# Editing a minibinder against an actinomycete prolyl aminopeptidase

This site on prolyl aminopeptidase from Actinomycetes posed a mixed chemical problem. Aromatic side chains, which favor nonpolar partners, shared the surface with basic residues and loop backbone, which are costly to strip of water unless a polar group takes its place.

Target sequence: MTDWNQGIIDEFRATGGTVTNFGRGLVLLHHRGAKSGTERVSPVAAIRESDDAWFVAASKGGAPDNPAWFHNLLAHPDVEIETPDDGTVAVHAVRLEGVERDEAWERFKERSEGFRSYEAKTTRTIPVLRLSRVES

Starting 87-residue minibinder: MLSDEEIRRRLIRLIKTDPEAKKLLRDFAIAWEDGDDSVNEKLDELEEYVKSVSSELAAEDEERLERIFNEVVGELLKDYYFGNFSN

Predicted starting complex, target first:
């Protein structure tokens, strides 16, 4: 049995960020377990806000709980992402609030109907994090 | 003997219309988005379910079915995560 996530990670790295079915819409998020400290790499949908920032949404398919990587980023916000255009970038994660969160979330919903569906299925306000480039 | 295209079509139709298959795809998508080690288990559960409800798919060569199944799931996961996999 092929490891699903490792297959995506391998393709991302081999192509410089282009993944079958996802195009160039993913980043590889390096995150550390909030409790365990174990480092993980996860493919995550991202919207590039600017030369120095990306958004990620903790939609988890509309499930009632936030994903593990969201909790990990809140606990350990200084991480790296592998990006299609800029390679590996050191970033600092900040949870968006209020209008900033709402505006970022609208961009995810404009990108696909799937994100609109996720919002309809959950009562939680789906968090959006800004990942801002830092000089490391 | 079904063609690759017919297998693909049957898988897409089944997963999009069968309530249990839709649930299993959702479970897989949630595990994938979570970065959870169980993602491969969820993928296997969906494949086994599909084979359990379609004797034609179950009769196909295992390696060929798995290849096409994984391609279909990738397309549906894209729609689920970024696109129009809803209802």

All structures were predicted, and every outcome came from comparing modelled interfaces, with nothing measured.

At the start, binder helices 2, 3 and 5 gathered around target Trp4. Helix 2 also met the target's Lys60 loop, while helix 5 covered target Phe22 and Ala45. Each step edited the working design, meaning the best so far, and was judged against it.

## Step 1: p.Phe28Tyr/p.Phe82Tyr

The pair was predicted to be very damaging and was dropped. Binder Phe28 had rested on target Trp4, and binder Phe82 on target Phe22 and Ala45. Burying a hydroxyl can be costly, but the variant could not be placed reliably, and neither edit could be singled out.

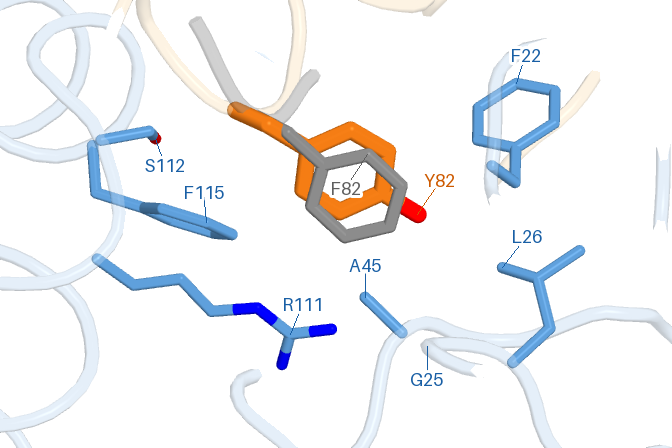
The edit p.Phe82Tyr overlaid on the earlier pose near target Phe22 and Ala45, with the old side chain gray, the new one orange and target residues blue. Each close-up shows one of several predicted models, with close polar atoms joined by dashes; some don't hold up in repeat predictions, and the text doesn't count them.

## Step 2: p.Phe28Tyr/p.Glu66Asp/p.Glu71Lys

Computed binding went down sharply, so the starting design stayed. Binder Glu66 had lain against target Met1, while binder Glu71 only grazed target Asn21. No dependable complex emerged, though the recurrence of p.Phe28Tyr suggested that a hydroxyl fitted poorly beside target Trp4.

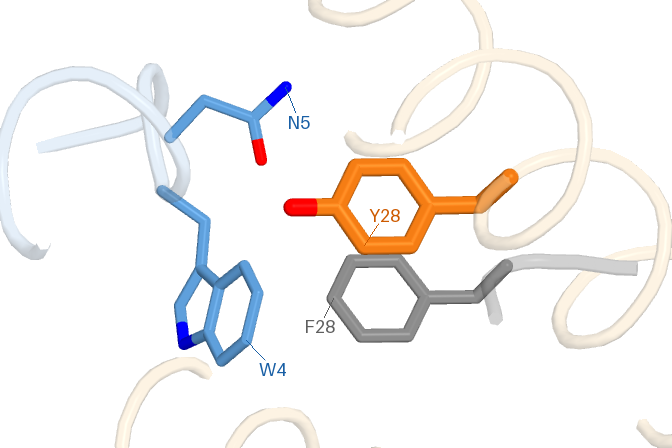
The edit p.Phe28Tyr beside target Trp4 and Asn5.

## Step 3: p.Trp32Phe/p.Glu60Asn/p.Phe82Tyr

The predicted effect was positive, and this became the working design. At binder position 32, phenylalanine gave up tryptophan's hydrogen bond to target Asn5, kept Trp4, Ile8 and Phe22, and added Pro43. The smaller ring may have suited this nonpolar patch better.

Binder Tyr82 kept target Phe22 but lost Ala45 and Ser112, and binder position 60 had no lasting contact either way. Tyr82 was acceptable in this combination, adding to the suspicion on binder Tyr28 in step 1.

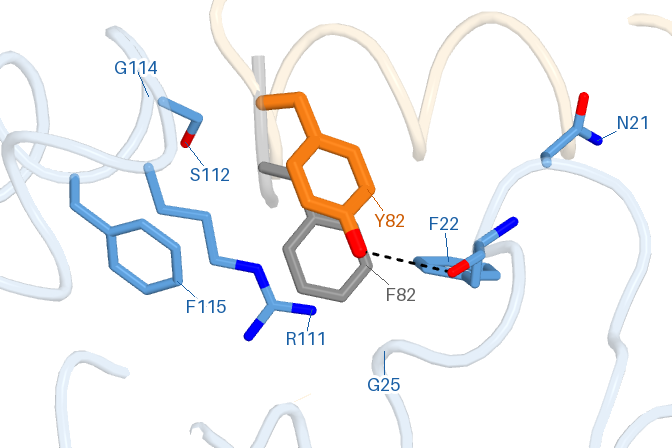
The edit p.Phe82Tyr among target Phe22, Arg111 and Phe115.

## Step 4: p.Arg26Asp/p.Asp34Thr

Predicted affinity was much lower, and neither edit was kept. Replacing binder Arg26 might have eased repulsion from target Lys121, but threonine could not reproduce the salt bridge from binder Asp34 to target Lys60. Without a trustworthy pose, that explanation remained tentative.

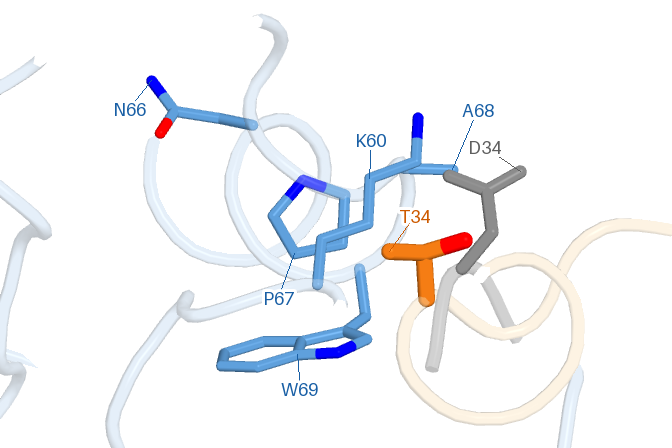
The edit p.Asp34Thr overlaid on the earlier pose near target Lys60 and Ala68.

## Step 5: p.Phe28Leu/p.Gly35Tyr

This pair was discarded after a strongly negative predicted effect. It removed the binder's Phe28 ring from target Trp4 and added bulk at binder Gly35, whose backbone had hydrogen-bonded to target Ser42. Either could have spoiled the fit, but the variant's placement was too uncertain to tell.

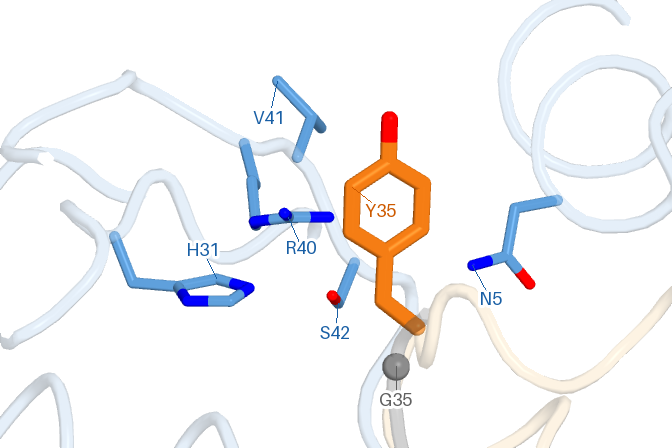
The edit p.Gly35Tyr near target Arg40 and Ser42.

## Step 6: p.Tyr80Phe/p.Tyr81Ile

Computed binding went up, and both edits were carried forward. Binder Phe80 retained a backbone hydrogen bond to target Tyr118 and newly leaned on Lys60 and Gly61. Binder Ile81 held target Phe22 but let go of Ala45 and Tyr118. Elsewhere, binder Tyr82 gained a hydrogen bond to target Arg111. Closer packing against the Lys60 loop may have helped offset the losses.

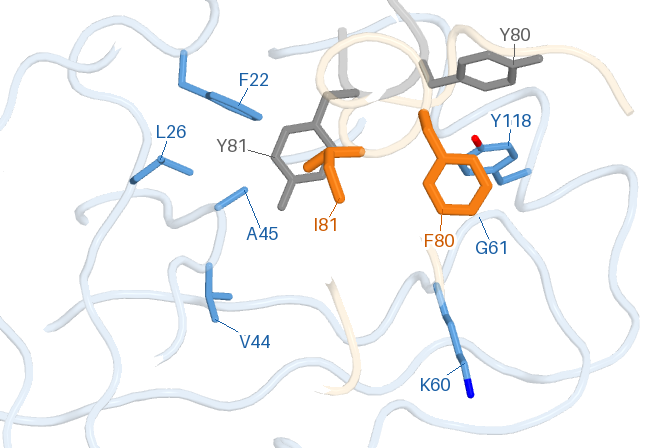
The edits p.Tyr80Phe/p.Tyr81Ile with target Phe22, Lys60, Gly61 and Tyr118.

## Step 7: p.Ile12Lys/p.Asp36Ser/p.Asn87Asp

These edits were predicted to be advantageous and joined the working design. The binder's previously unengaged last residue, now Asp87, formed a salt bridge with target Lys121, while binder positions 12 and 36 still lacked stable partners. Charge pairing was a plausible cause, though it was not tested alone.

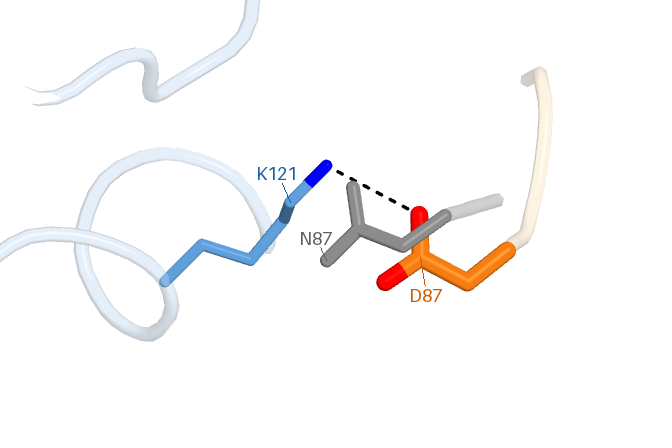
The edit p.Asn87Asp with target Lys121.

## Step 8: p.Asp34Ala/p.Asp37Arg

A large fall in computed binding ruled this pair out. Binder Asp34 and Asp37 had formed salt bridges with target Lys60 and Arg40, respectively. Alanine merely brushed target residues 67–69, and arginine found no steady partner, suggesting that this basic region needed acidic side chains.

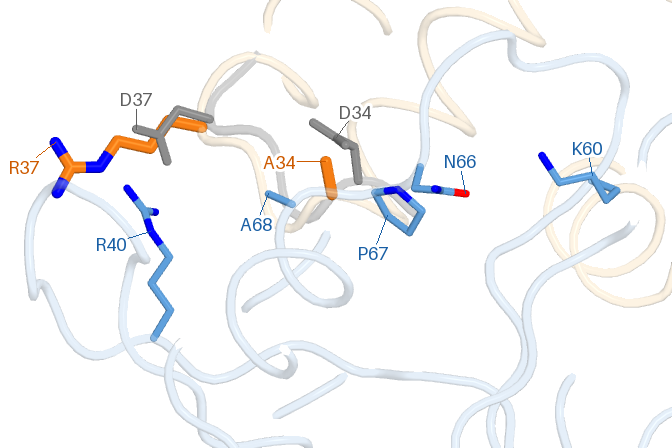
The edits p.Asp34Ala/p.Asp37Arg with target Arg40, Lys60 and Ala68.

## Step 9: p.Glu33Met/p.Val39Phe

The predicted effect was strongly negative, leaving the working design unchanged. Binder Met33 lay against target Lys60 and Gly61 but lacked glutamate's hydrogen bond to the Gly61 backbone. Binder Phe39 met target Trp4 and Asn5 more fully than valine had, yet the extra packing did not rescue the variant.

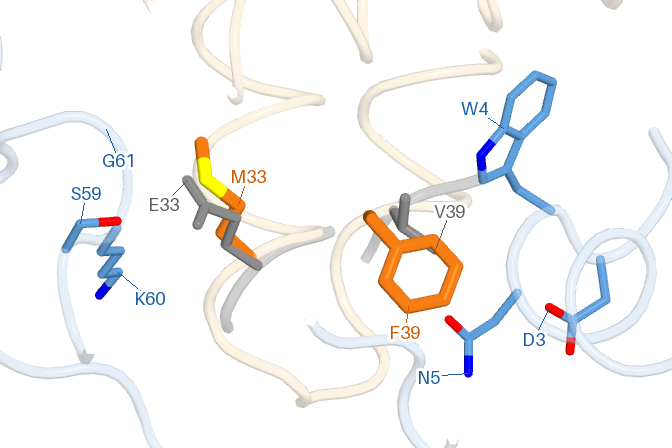
The edits p.Glu33Met/p.Val39Phe with target Trp4, Asn5, Lys60 and Gly61.

## Step 10: p.Ile30Leu/p.Ile81Met

Predicted affinity was higher, and the pair was adopted. Binder Leu30 touched target Lys60, as isoleucine had. Binder Met81 kept target Phe22 and reached Ala45, a contact that binder Tyr82 had regained and now gave up. Binder Asp34 also gained backbone hydrogen bonds with target Ala68 and Trp69. Methionine's flexible reach or a better-seated helix 2 could have explained the gain.

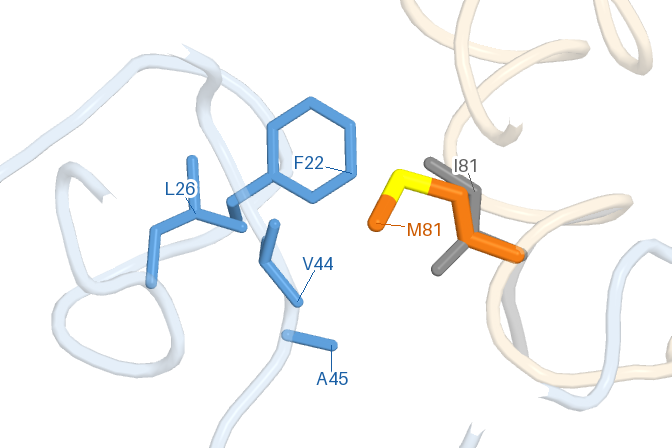
The edit p.Ile81Met near target Phe22 and Ala45.

## Step 11: p.Glu33Met/p.Asp44Glu

Computed binding dropped steeply, and the edits were set aside. Binder Met33 still touched target Lys60, but the position's hydrogen bonds to Lys60, Gly61 and Trp69 vanished. Neighboring binder Asp34 lost its newly gained backbone bonds, and binder Glu44 scarcely reached target Met1, where aspartate had packed. Lost polar anchoring seemed the likelier cause.

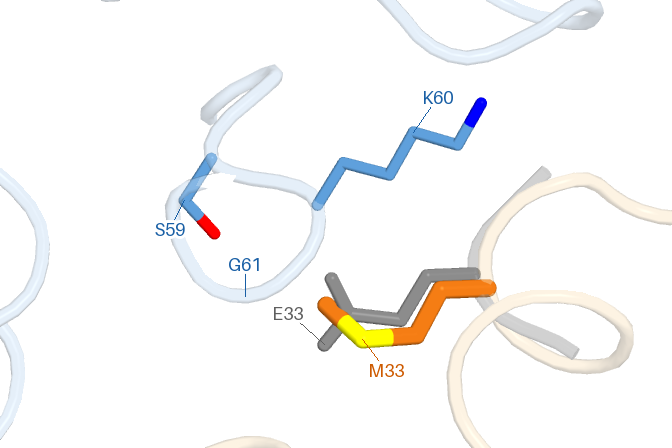
The edit p.Glu33Met beside target Ser59, Lys60 and Gly61.

## Step 12: p.Glu33Phe/p.Glu71Asp/p.Asn84Glu

This set was predicted to be highly damaging and was not retained. Binder Phe33 covered target Lys60 and Gly61, but its ring could not replace glutamate's hydrogen bonds to their backbone, which probably mattered most. Binder positions 71 and 84 lost only faint contacts.

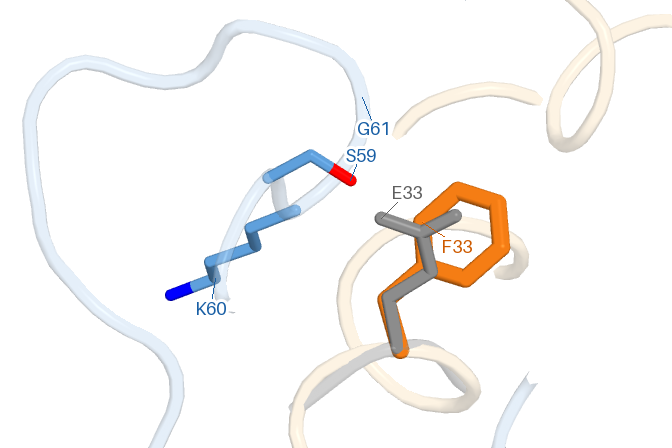
The edit p.Glu33Phe beside target Lys60 and Gly61.

## Step 13: p.Asp27Glu/p.Leu30Gln/p.Asn84Lys

Much lower predicted affinity left the working design in place. Binder Gln30 still met target Lys60, binder position 27 stayed unengaged, and position 84 remained marginal, so direct contacts explained little. The cost may have been indirect: binder Glu33 lost its bond to the target's Lys60 backbone, and binder Met81 left target Ala45.

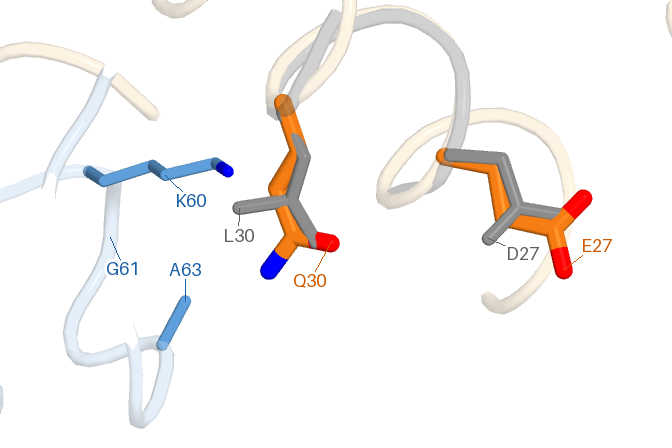
The edits p.Asp27Glu/p.Leu30Gln with target Lys60, Gly61 and Ala63.

## Step 14: p.Asp34Ile/p.Phe85Glu

The pair had a large negative predicted effect and was rejected. The binder shifted, with Ile34 settling on target Ala58 and Phe115 and the salt bridge to Lys60 gone. Binder position 85 had no stable contact before or after, suggesting that Asp34 had helped set the binder's orientation.

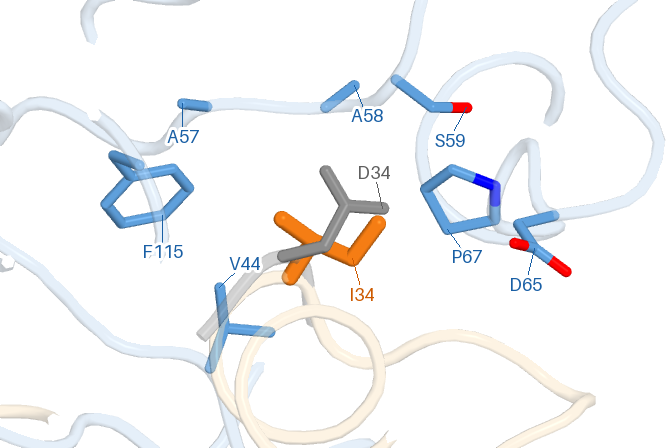
The edit p.Asp34Ile near target Ala58 and Phe115, with the old binder overlaid on the new pose.

## Step 15: p.Glu33Met/p.Asn84Leu

Computed binding went far down, and both edits were dropped. Binder Met33 again touched target Lys60 without glutamate's hydrogen bonds. Binder Leu84, like asparagine, only skimmed target Ser112 and Gly114, making the missing carboxylate the main suspect.

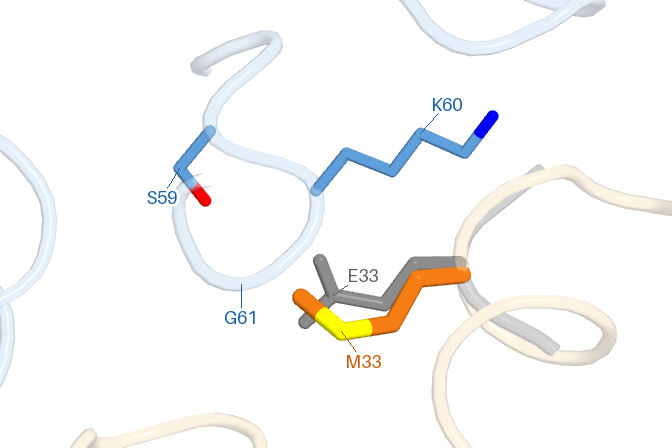
The edit p.Glu33Met with target Ser59, Lys60 and Gly61.

## Step 16: p.Asp34Glu/p.Leu77Ile/p.Asn84His

These edits were predicted to be severely damaging and went no further. Binder Glu34 preserved the salt bridge to target Lys60 but lost the backbone-to-backbone bonds with Ala68 and Trp69. Binder Ile77 kept target Trp4 but lost Phe22, while binder His84 stayed peripheral. Side-chain length or branching may therefore have mattered even where charge and hydrophobicity were conserved.

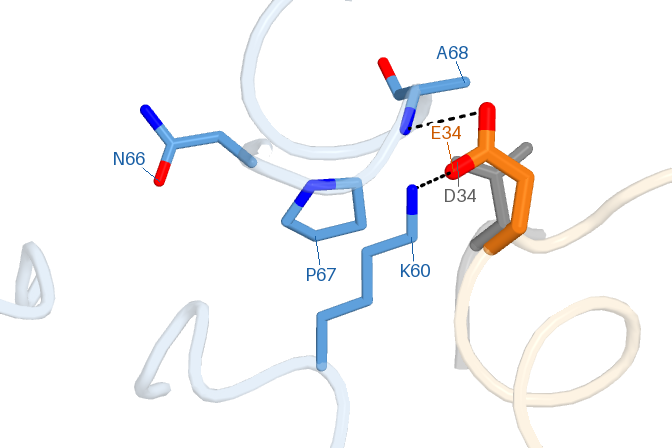
The edit p.Asp34Glu near target Lys60, Pro67 and Ala68.

## Step 17: p.Asp34Tyr/p.Val73Ile/p.Lys78Met

Predicted affinity was far lower, and the working design stood. Binder Val73 had contacted target Trp4, and binder Lys78 had lain against target Asn21 and Phe22. A bulky, neutral ring at binder position 34 plausibly disrupted the pairing with target Lys60, but there was no reliable structure to confirm it.

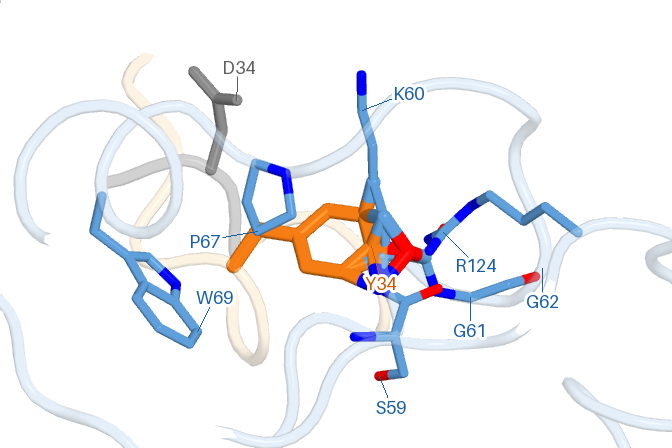
The edit p.Asp34Tyr near target Lys60, Pro67 and Trp69.

## The resulting design

The design from step 10 was the best overall, with far higher predicted affinity than the start. It carried p.Ile12Lys/p.Ile30Leu/p.Trp32Phe/p.Asp36Ser/p.Glu60Asn/p.Tyr80Phe/p.Tyr81Met/p.Phe82Tyr/p.Asn87Asp, although the salt bridge from binder Asp87 was absent from its final model.

Final sequence: MLSDEEIRRRLKRLIKTDPEAKKLLRDFALAFEDGSDSVNEKLDELEEYVKSVSSELAANDEERLERIFNEVVGELLKDFMYGNFSD

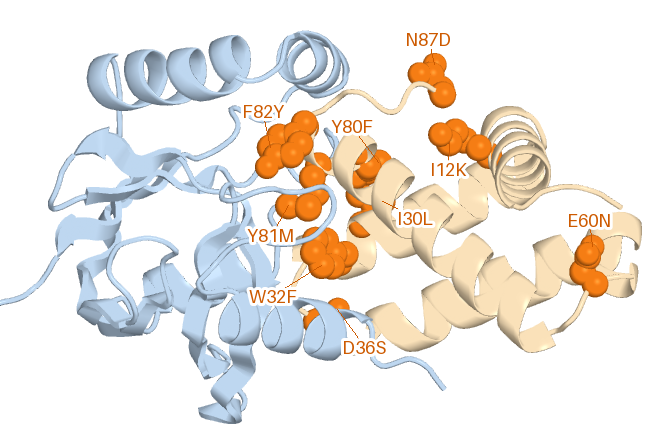
The whole final complex, with the target pale blue, the binder pale orange and side chains that differ from the start as orange spheres.

## What the predictions favored

The predictions favored nonpolar cover for target Trp4 and Phe22, supplied by binder Phe28, Phe32, Leu77, Met81 and the ring of Tyr82. At the polar part of the site they favored acids: binder Glu33 for the target's Lys60–Gly61 backbone, the short Asp34 for target Lys60 and Ala68, and Asp37 for target Arg40. Binder Leu30 and Phe80 added nonpolar packing against the Lys60 loop.

Because edits always came in groups, individual assignments remained inferences. The clearest things to avoid in the binder were hydrophobic replacements for Glu33, substitutions at Asp34 (even glutamate), and tyrosine or leucine at position 28. Added packing did not make up for losing the acidic anchors in any modelled variant.